A nanobody against a limonene-1,2-epoxide hydrolase domain protein

A protein surface that mixes charged side chains, small hydrophobic groups and exposed backbone asks several things of a partner at once. Nonpolar atoms need covering, while polar groups that give up water need new hydrogen bonds in return. Here a nanobody meets such a site on a limonene-1,2-epoxide hydrolase domain-containing protein from Pseudomonadota. Every structure and every shift in binding is computed, not measured.

Target sequence: MVASTLSAEQKKDVFREMTQAWEAKDWQKCASLFAPDGVLHSVMLDPCVGRQAFLERIEKAAKPNKHVKLHIQRMGTADEALIVERIDEIIIDGVGRSVPTVGILEFDGALISLWREYYDRPTLLKALGLSADPHA

Starting nanobody: QVQLVESGGGMVQPGGSLRLSCAASGFTFSKNTLSWVRRAPGKGPEWVSDISGSGSSTYYADSVKGRFTISRDNAKNTLYLQMNSLKPEDTALYYCVKAGYSNYKRYKSWGQGTQVTVSS

Computed backbone of the complex, before any changes:
Amino acid sequence: MVASTLSAEQKKDVFREMTQAWEAKDWQKCASLFAPDGVLHSVMLDPCVGRQAFLERIEKAAKPNKHVKLHIQRMGTADEALIVERIDEIIIDGVGRSVPTVGILEFDGALISLWREYYDRPTLLKALGLSADPHA
Amino acid sequence: QVQLVESGGGMVQPGGSLRLSCAASGFTFSKNTLSWVRRAPGKGPEWVSDISGSGSSTYYADSVKGRFTISRDNAKNTLYLQMNSLKPEDTALYYCVKAGYSNYKRYKSWGQGTQVTVSS
Repeated sequence: MVASTLSAEQKKDVFREMTQAWEAKDWQKCASLFAPDGVLHSVMLDPCVGRQAFLERIEKAAKPNKHVKLHIQRMGTADEALIVERIDEIIIDGVGRSVPTVGILEFDGALISLWREYYDRPTLLKALGLSADPHA
Repeated sequence: QVQLVESGGGMVQPGGSLRLSCAASGFTFSKNTLSWVRRAPGKGPEWVSDISGSGSSTYYADSVKGRFTISRDNAKNTLYLQMNSLKPEDTALYYCVKAGYSNYKRYKSWGQGTQVTVSS
């Protein structure tokens, strides 16, 4: 196992960079912040294993009329992991709904090796305007 | 059980080409990101390239960009690495690697490797 070489403040900066890239819909930049074997895991779904799988997932979810803002509430570290509380705003055709979210991030060197997400799935589906879970 | 078996290595002169193969079994091949990783004599592992399960997304280390091409045939459960314009620095044991995630922990499954030797 390779421990992260980043300080707590550097880990926070990586996540801020991710939020900026995500809000700009710069999916290539988002993926570049992941380790090759990095994992995105919403705990109620199957995990997304690998940087290239992550990129495919987020590009497929993108829509011209959907905009996402990741409002960081607080960040801190525990046992080398970064913990981020957010309120994500999902805006569809100008109408926004909020999704409270907590993320746990681990790092391999300077790159995200794990991004685990905890949120209420029905709340997210409502914010996306969906009546059925496309990942179920 | 995950099995990854590399082949296609050999001895070539600088500027030559080789095509590596990795036969895979024991998992749903088309749903899994796969990577090539190499280990030069006396050195630690160096990531070379990865490819998404569908094959639509690829990424390369700077040292091999433009010379190496990763691909996959999901009908044959086989991963490939086409290596062109080979340099002595490419001499290494090349491994096929599957990233995994179980019990909320990352892990990797490795093949046994195939040797590539580039010398004049």

Numbering runs sequentially along each chain, without an antibody scheme. In the binder's CDR3, Ala99, Arg106 and Lys108 gather around target Asp37, while Tyr101 and Tyr104 lie against target His41. Thr33 in CDR1 meets the target loop at Val49 and Gly50, CDR2 faces the helix that follows, and framework Trp47 rests on target Pro36.

The first round makes the change R106K, and predicted binding is reduced. The arginine forms a salt bridge with target Asp37, lies against Val39 and Ser113, and hydrogen-bonds to the Ser113 backbone. The lysine variant cannot be placed reliably. Lysine keeps the charge, but its single amine probably cannot serve as many partners as a broad guanidinium group. Arg106 stays.

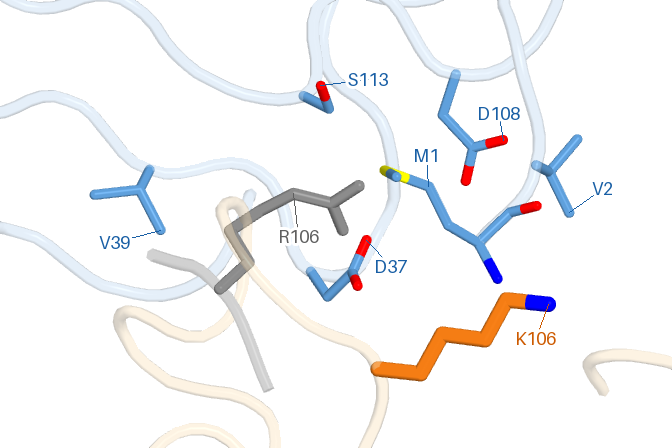
R106K overlaid on the earlier pose, with the old side chain gray, the new one orange, and target residues including Asp37, Val39 and Ser113 blue. Throughout, dashed lines are the polar contacts of just the one model drawn; the text follows the consensus of the predictions, so the two can differ.

Round two, K108E, is expected to hurt. Binder Lys108 touches target Asp37 and pairs with its charge. The glutamate variant has no dependable modelled position, though repulsion between neighbouring carboxylates is a likely cause. The starting design is kept.

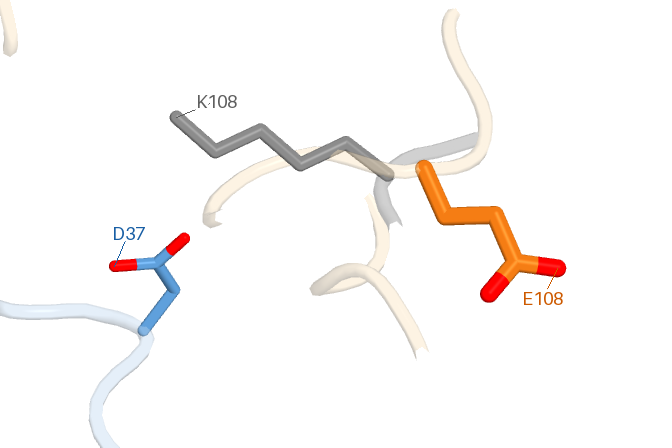
K108E overlaid on the earlier pose, with target Asp37.

With A99P, in round three, the nanobody is predicted to bind more tightly. Alanine touches only target Asp37, whereas proline also reaches Val49, and binder Trp47 gains contact with Asp37. The ring seems to fill a small gap and may also stiffen the base of CDR3. This becomes the best design so far.

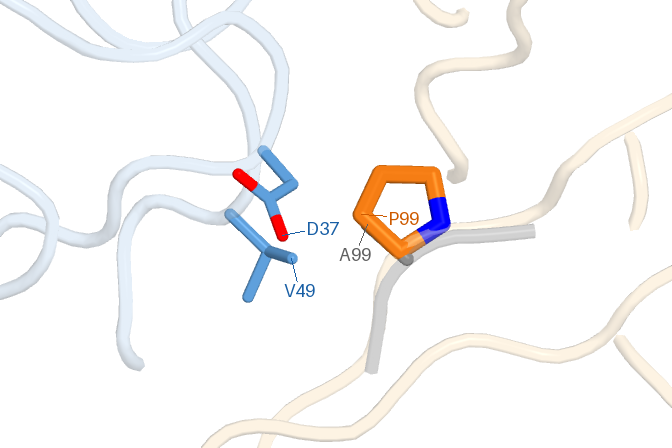
A99P with target Asp37 and Val49.

Round four tries P99Y and leaves predicted binding about unchanged. Tyrosine keeps target Asp37 but exchanges Val49 for Pro36. Elsewhere, binder Tyr101 picks up target Val49 and binder Asp50 bonds to target Gln52, while binder Arg106 loses its hydrogen bonds to target Ser113. Gains and losses plausibly cancel, and proline is retained.

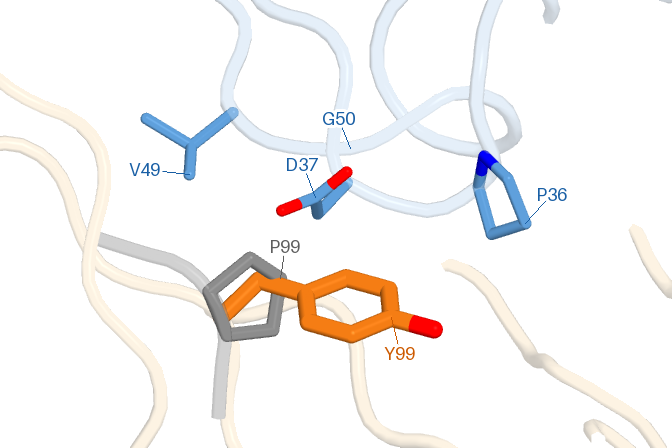
P99Y with target Pro36, Asp37, Val49 and Gly50.

R106K returns in round five, now alongside Pro99, and is far inferior by the score. In this background the arginine bonds to both the side chain and the backbone of target Ser113 while still pairing with Asp37. The lysine variant's placement is again uncertain, but the repeated loss suggests that charge alone is insufficient here. The change is dropped.

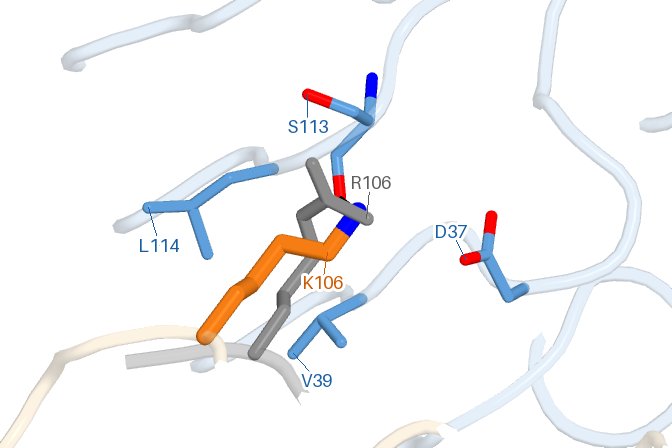
R106K with target Asp37, Val39, Ser113 and Leu114.

In round six, T33Y reduces predicted binding. Threonine hydrogen-bonds to the backbone of target Val49 and sits against Gly50. No trustworthy arrangement emerges for the tyrosine variant, whose ring may be too large for so close an approach to the target's main chain. Threonine remains.

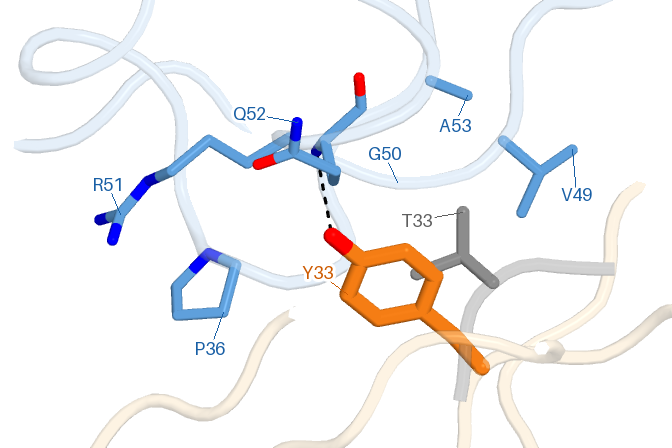
T33Y with target Pro36 and Val49 through Ala53.

Round seven introduces Y104I, which is predicted to bind far more weakly. In the best design so far, Tyr104 rests against target His41 on a strand. The isoleucine variant cannot be positioned with confidence. A branched aliphatic group may suit histidine less well than a flat ring does, although this modest contact hardly explains so large a loss. Tyrosine is kept.

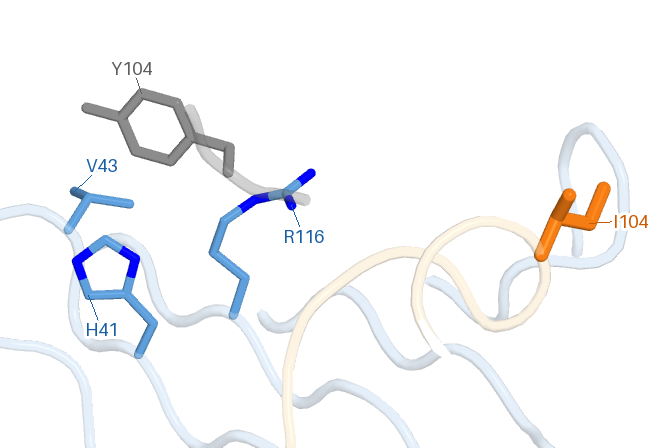
Y104I overlaid on the earlier pose, with target His41, Val43 and Arg116.

K108R, in round eight, is expected to help. Lysine pairs only with target Asp37, while arginine forms salt bridges with both Asp37 and the target's own Asp108. Its longer reach and wider charged group appear to span the two acids, outweighing a hydrogen bond lost between binder Arg106 and target Ser113. The change is carried forward.

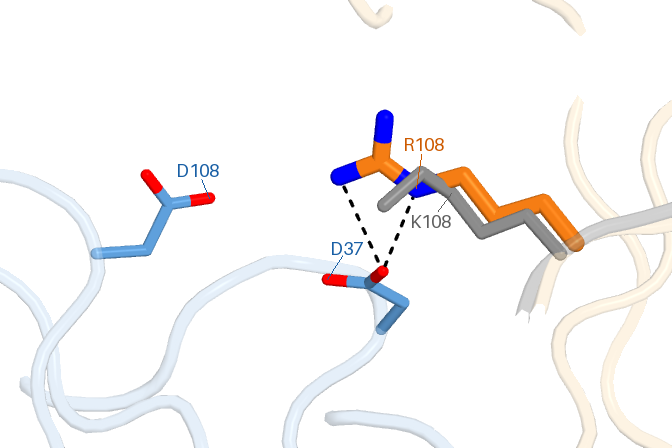
K108R with target Asp37 and Asp108.

Round nine makes Y101V, and the variant is inferior by the score. Tyrosine covers target Val39, His41, Pro47 and Leu114 and hydrogen-bonds to His41. Valine reaches only Val39 and Pro47, so it probably leaves too much of this largely nonpolar patch uncovered. A new salt bridge from binder Arg106 to target Asp108 does not make up the difference, and Tyr101 stays.

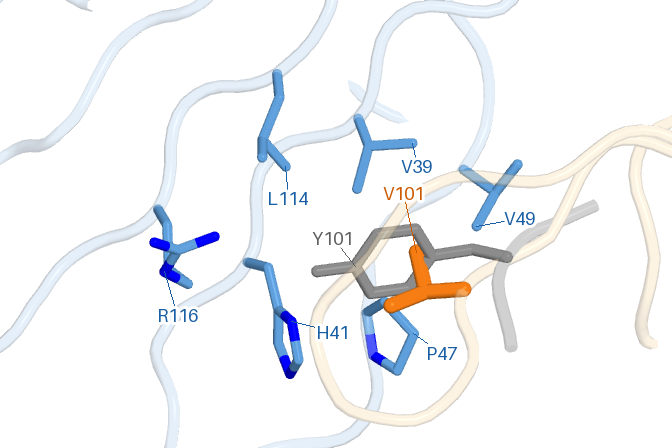
Y101V with target residues including Val39, His41, Pro47 and Leu114.

After Y59W in round ten, predicted binding is essentially the same. This CDR2 residue leans on Arg51 of the target helix whether it is tyrosine or tryptophan. Either ring presumably offers the arginine an adequate face, and the larger one finds no further partner. Tyrosine is retained.

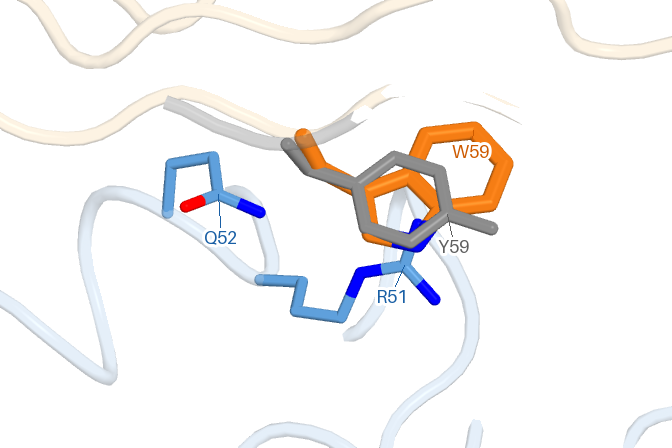
Y59W with target Arg51 and Gln52.

Round eleven, Y59K, gives a nanobody predicted to bind more weakly. Lysine still touches target Arg51 and even adds Gln52, but it replaces an aromatic face with a positive charge beside another positive charge. That mismatch may cost more than the added contact returns, and the change is set aside.

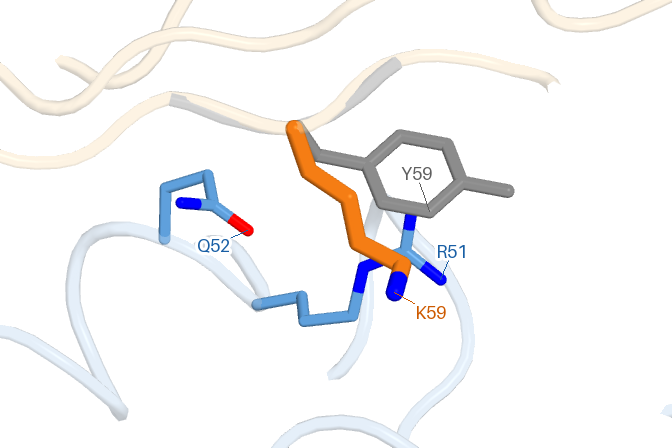
Y59K with target Arg51 and Gln52.

In round twelve, T33D improves predicted binding. Threonine's bond to the backbone of target Val49 gives way to bonds from aspartate to the backbone of Arg51, Gln52 and Ala53, with close contact at Gly50, Gln52 and Ala53. The helix begins at Arg51, and a helix's first turn has free amide NH groups and a partial positive charge, so the carboxylate probably acts as a cap. Binder Asp50 and Arg106 also gain hydrogen bonds to target Gln52 and Ser113, respectively. Asp33 joins the best design so far.

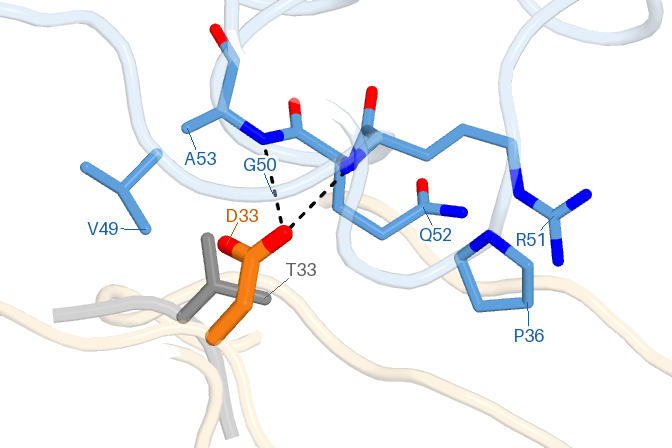
T33D with target Pro36 and Val49 through Ala53.

S52G, the change in round thirteen, is superior by the score and is kept. The CDR2 serine lies against target Gln52 and hydrogen-bonds to Glu56. Glycine only grazes Gln52, and binder Ser56 loses its own bond to target Glu56. These contacts do not explain the gain, though glycine might let the loop settle with less strain.

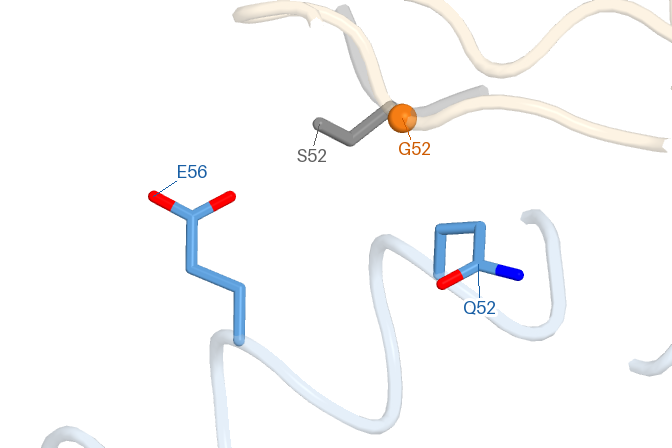
S52G with target Gln52 and Glu56.

Round fourteen tries D33S, and predicted binding is greatly reduced. Where aspartate engages the backbone of target Arg51, Gln52 and Ala53, serine bonds only to that of Ala53. Binder Ser57 also trades its hydrogen bond to target Gln52 for simple contact with Gln52 and Glu56. The result supports the capping interpretation, since a neutral hydroxyl, like threonine's earlier, lacks the carboxylate's charge and paired oxygens. Aspartate stays.

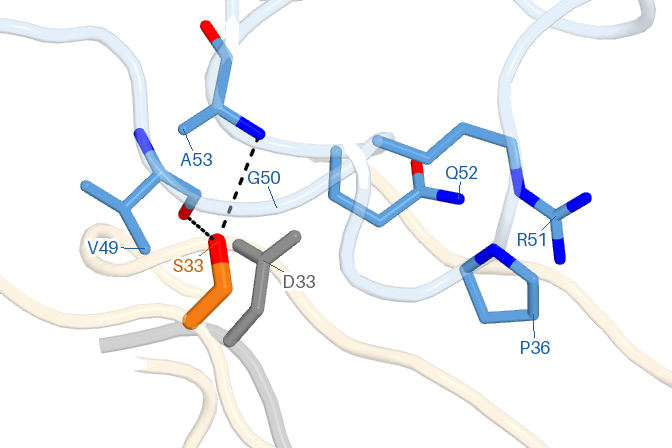
D33S with target Pro36 and Val49 through Ala53.

Y104L, in round fifteen, is expected to hurt. Tyrosine sits against target His41, whereas leucine only brushes His41 and Arg116. Together with the isoleucine result, this suggests that hydrophobicity cannot replace the ring's shape and reach. Tyr104 is retained.

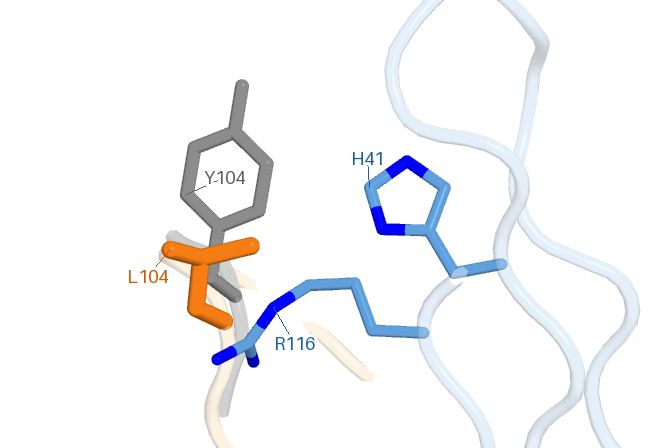
Y104L with target His41 and Arg116.

The best design overall carries T33D, S52G, A99P and K108R. It is far superior to the start by the score, and its interface is modelled with confidence.

Final nanobody: QVQLVESGGGMVQPGGSLRLSCAASGFTFSKNDLSWVRRAPGKGPEWVSDIGGSGSSTYYADSVKGRFTISRDNAKNTLYLQMNSLKPEDTALYYCVKPGYSNYKRYRSWGQGTQVTVSS

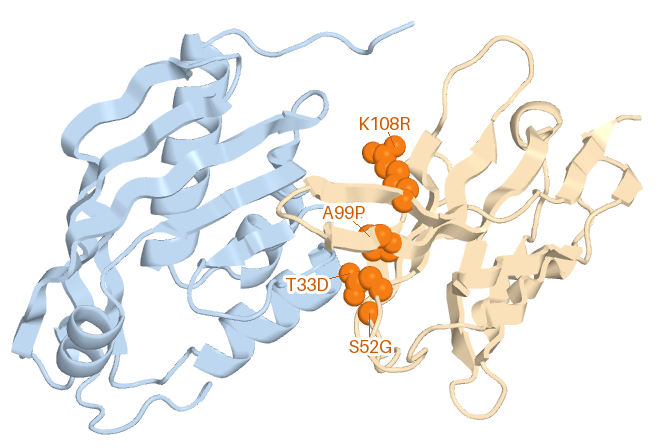
The final complex, with the target pale blue, the binder pale orange and the side chains that differ from the start as orange spheres.

The predictions favor a binder that matches three neighbouring features of this target. At the start of the target helix, they favor aspartate at binder position 33 over a hydroxyl or a bulky ring. Nearby, binder Asp50 pairs with target Arg51, an aromatic residue at binder position 59 lies against it, and glycine is preferred to serine at binder position 52. Around target Asp37 and Asp108, they favor arginine over lysine at binder positions 106 and 108, with proline at 99, where tyrosine does about as well. Over target His41 and the nonpolar patch beside it, they favor the binder's tyrosines at 101 and 104. The changes to avoid are smaller aliphatic replacements for those two rings and charges that face their own kind, such as glutamate at binder position 108 or lysine at 59.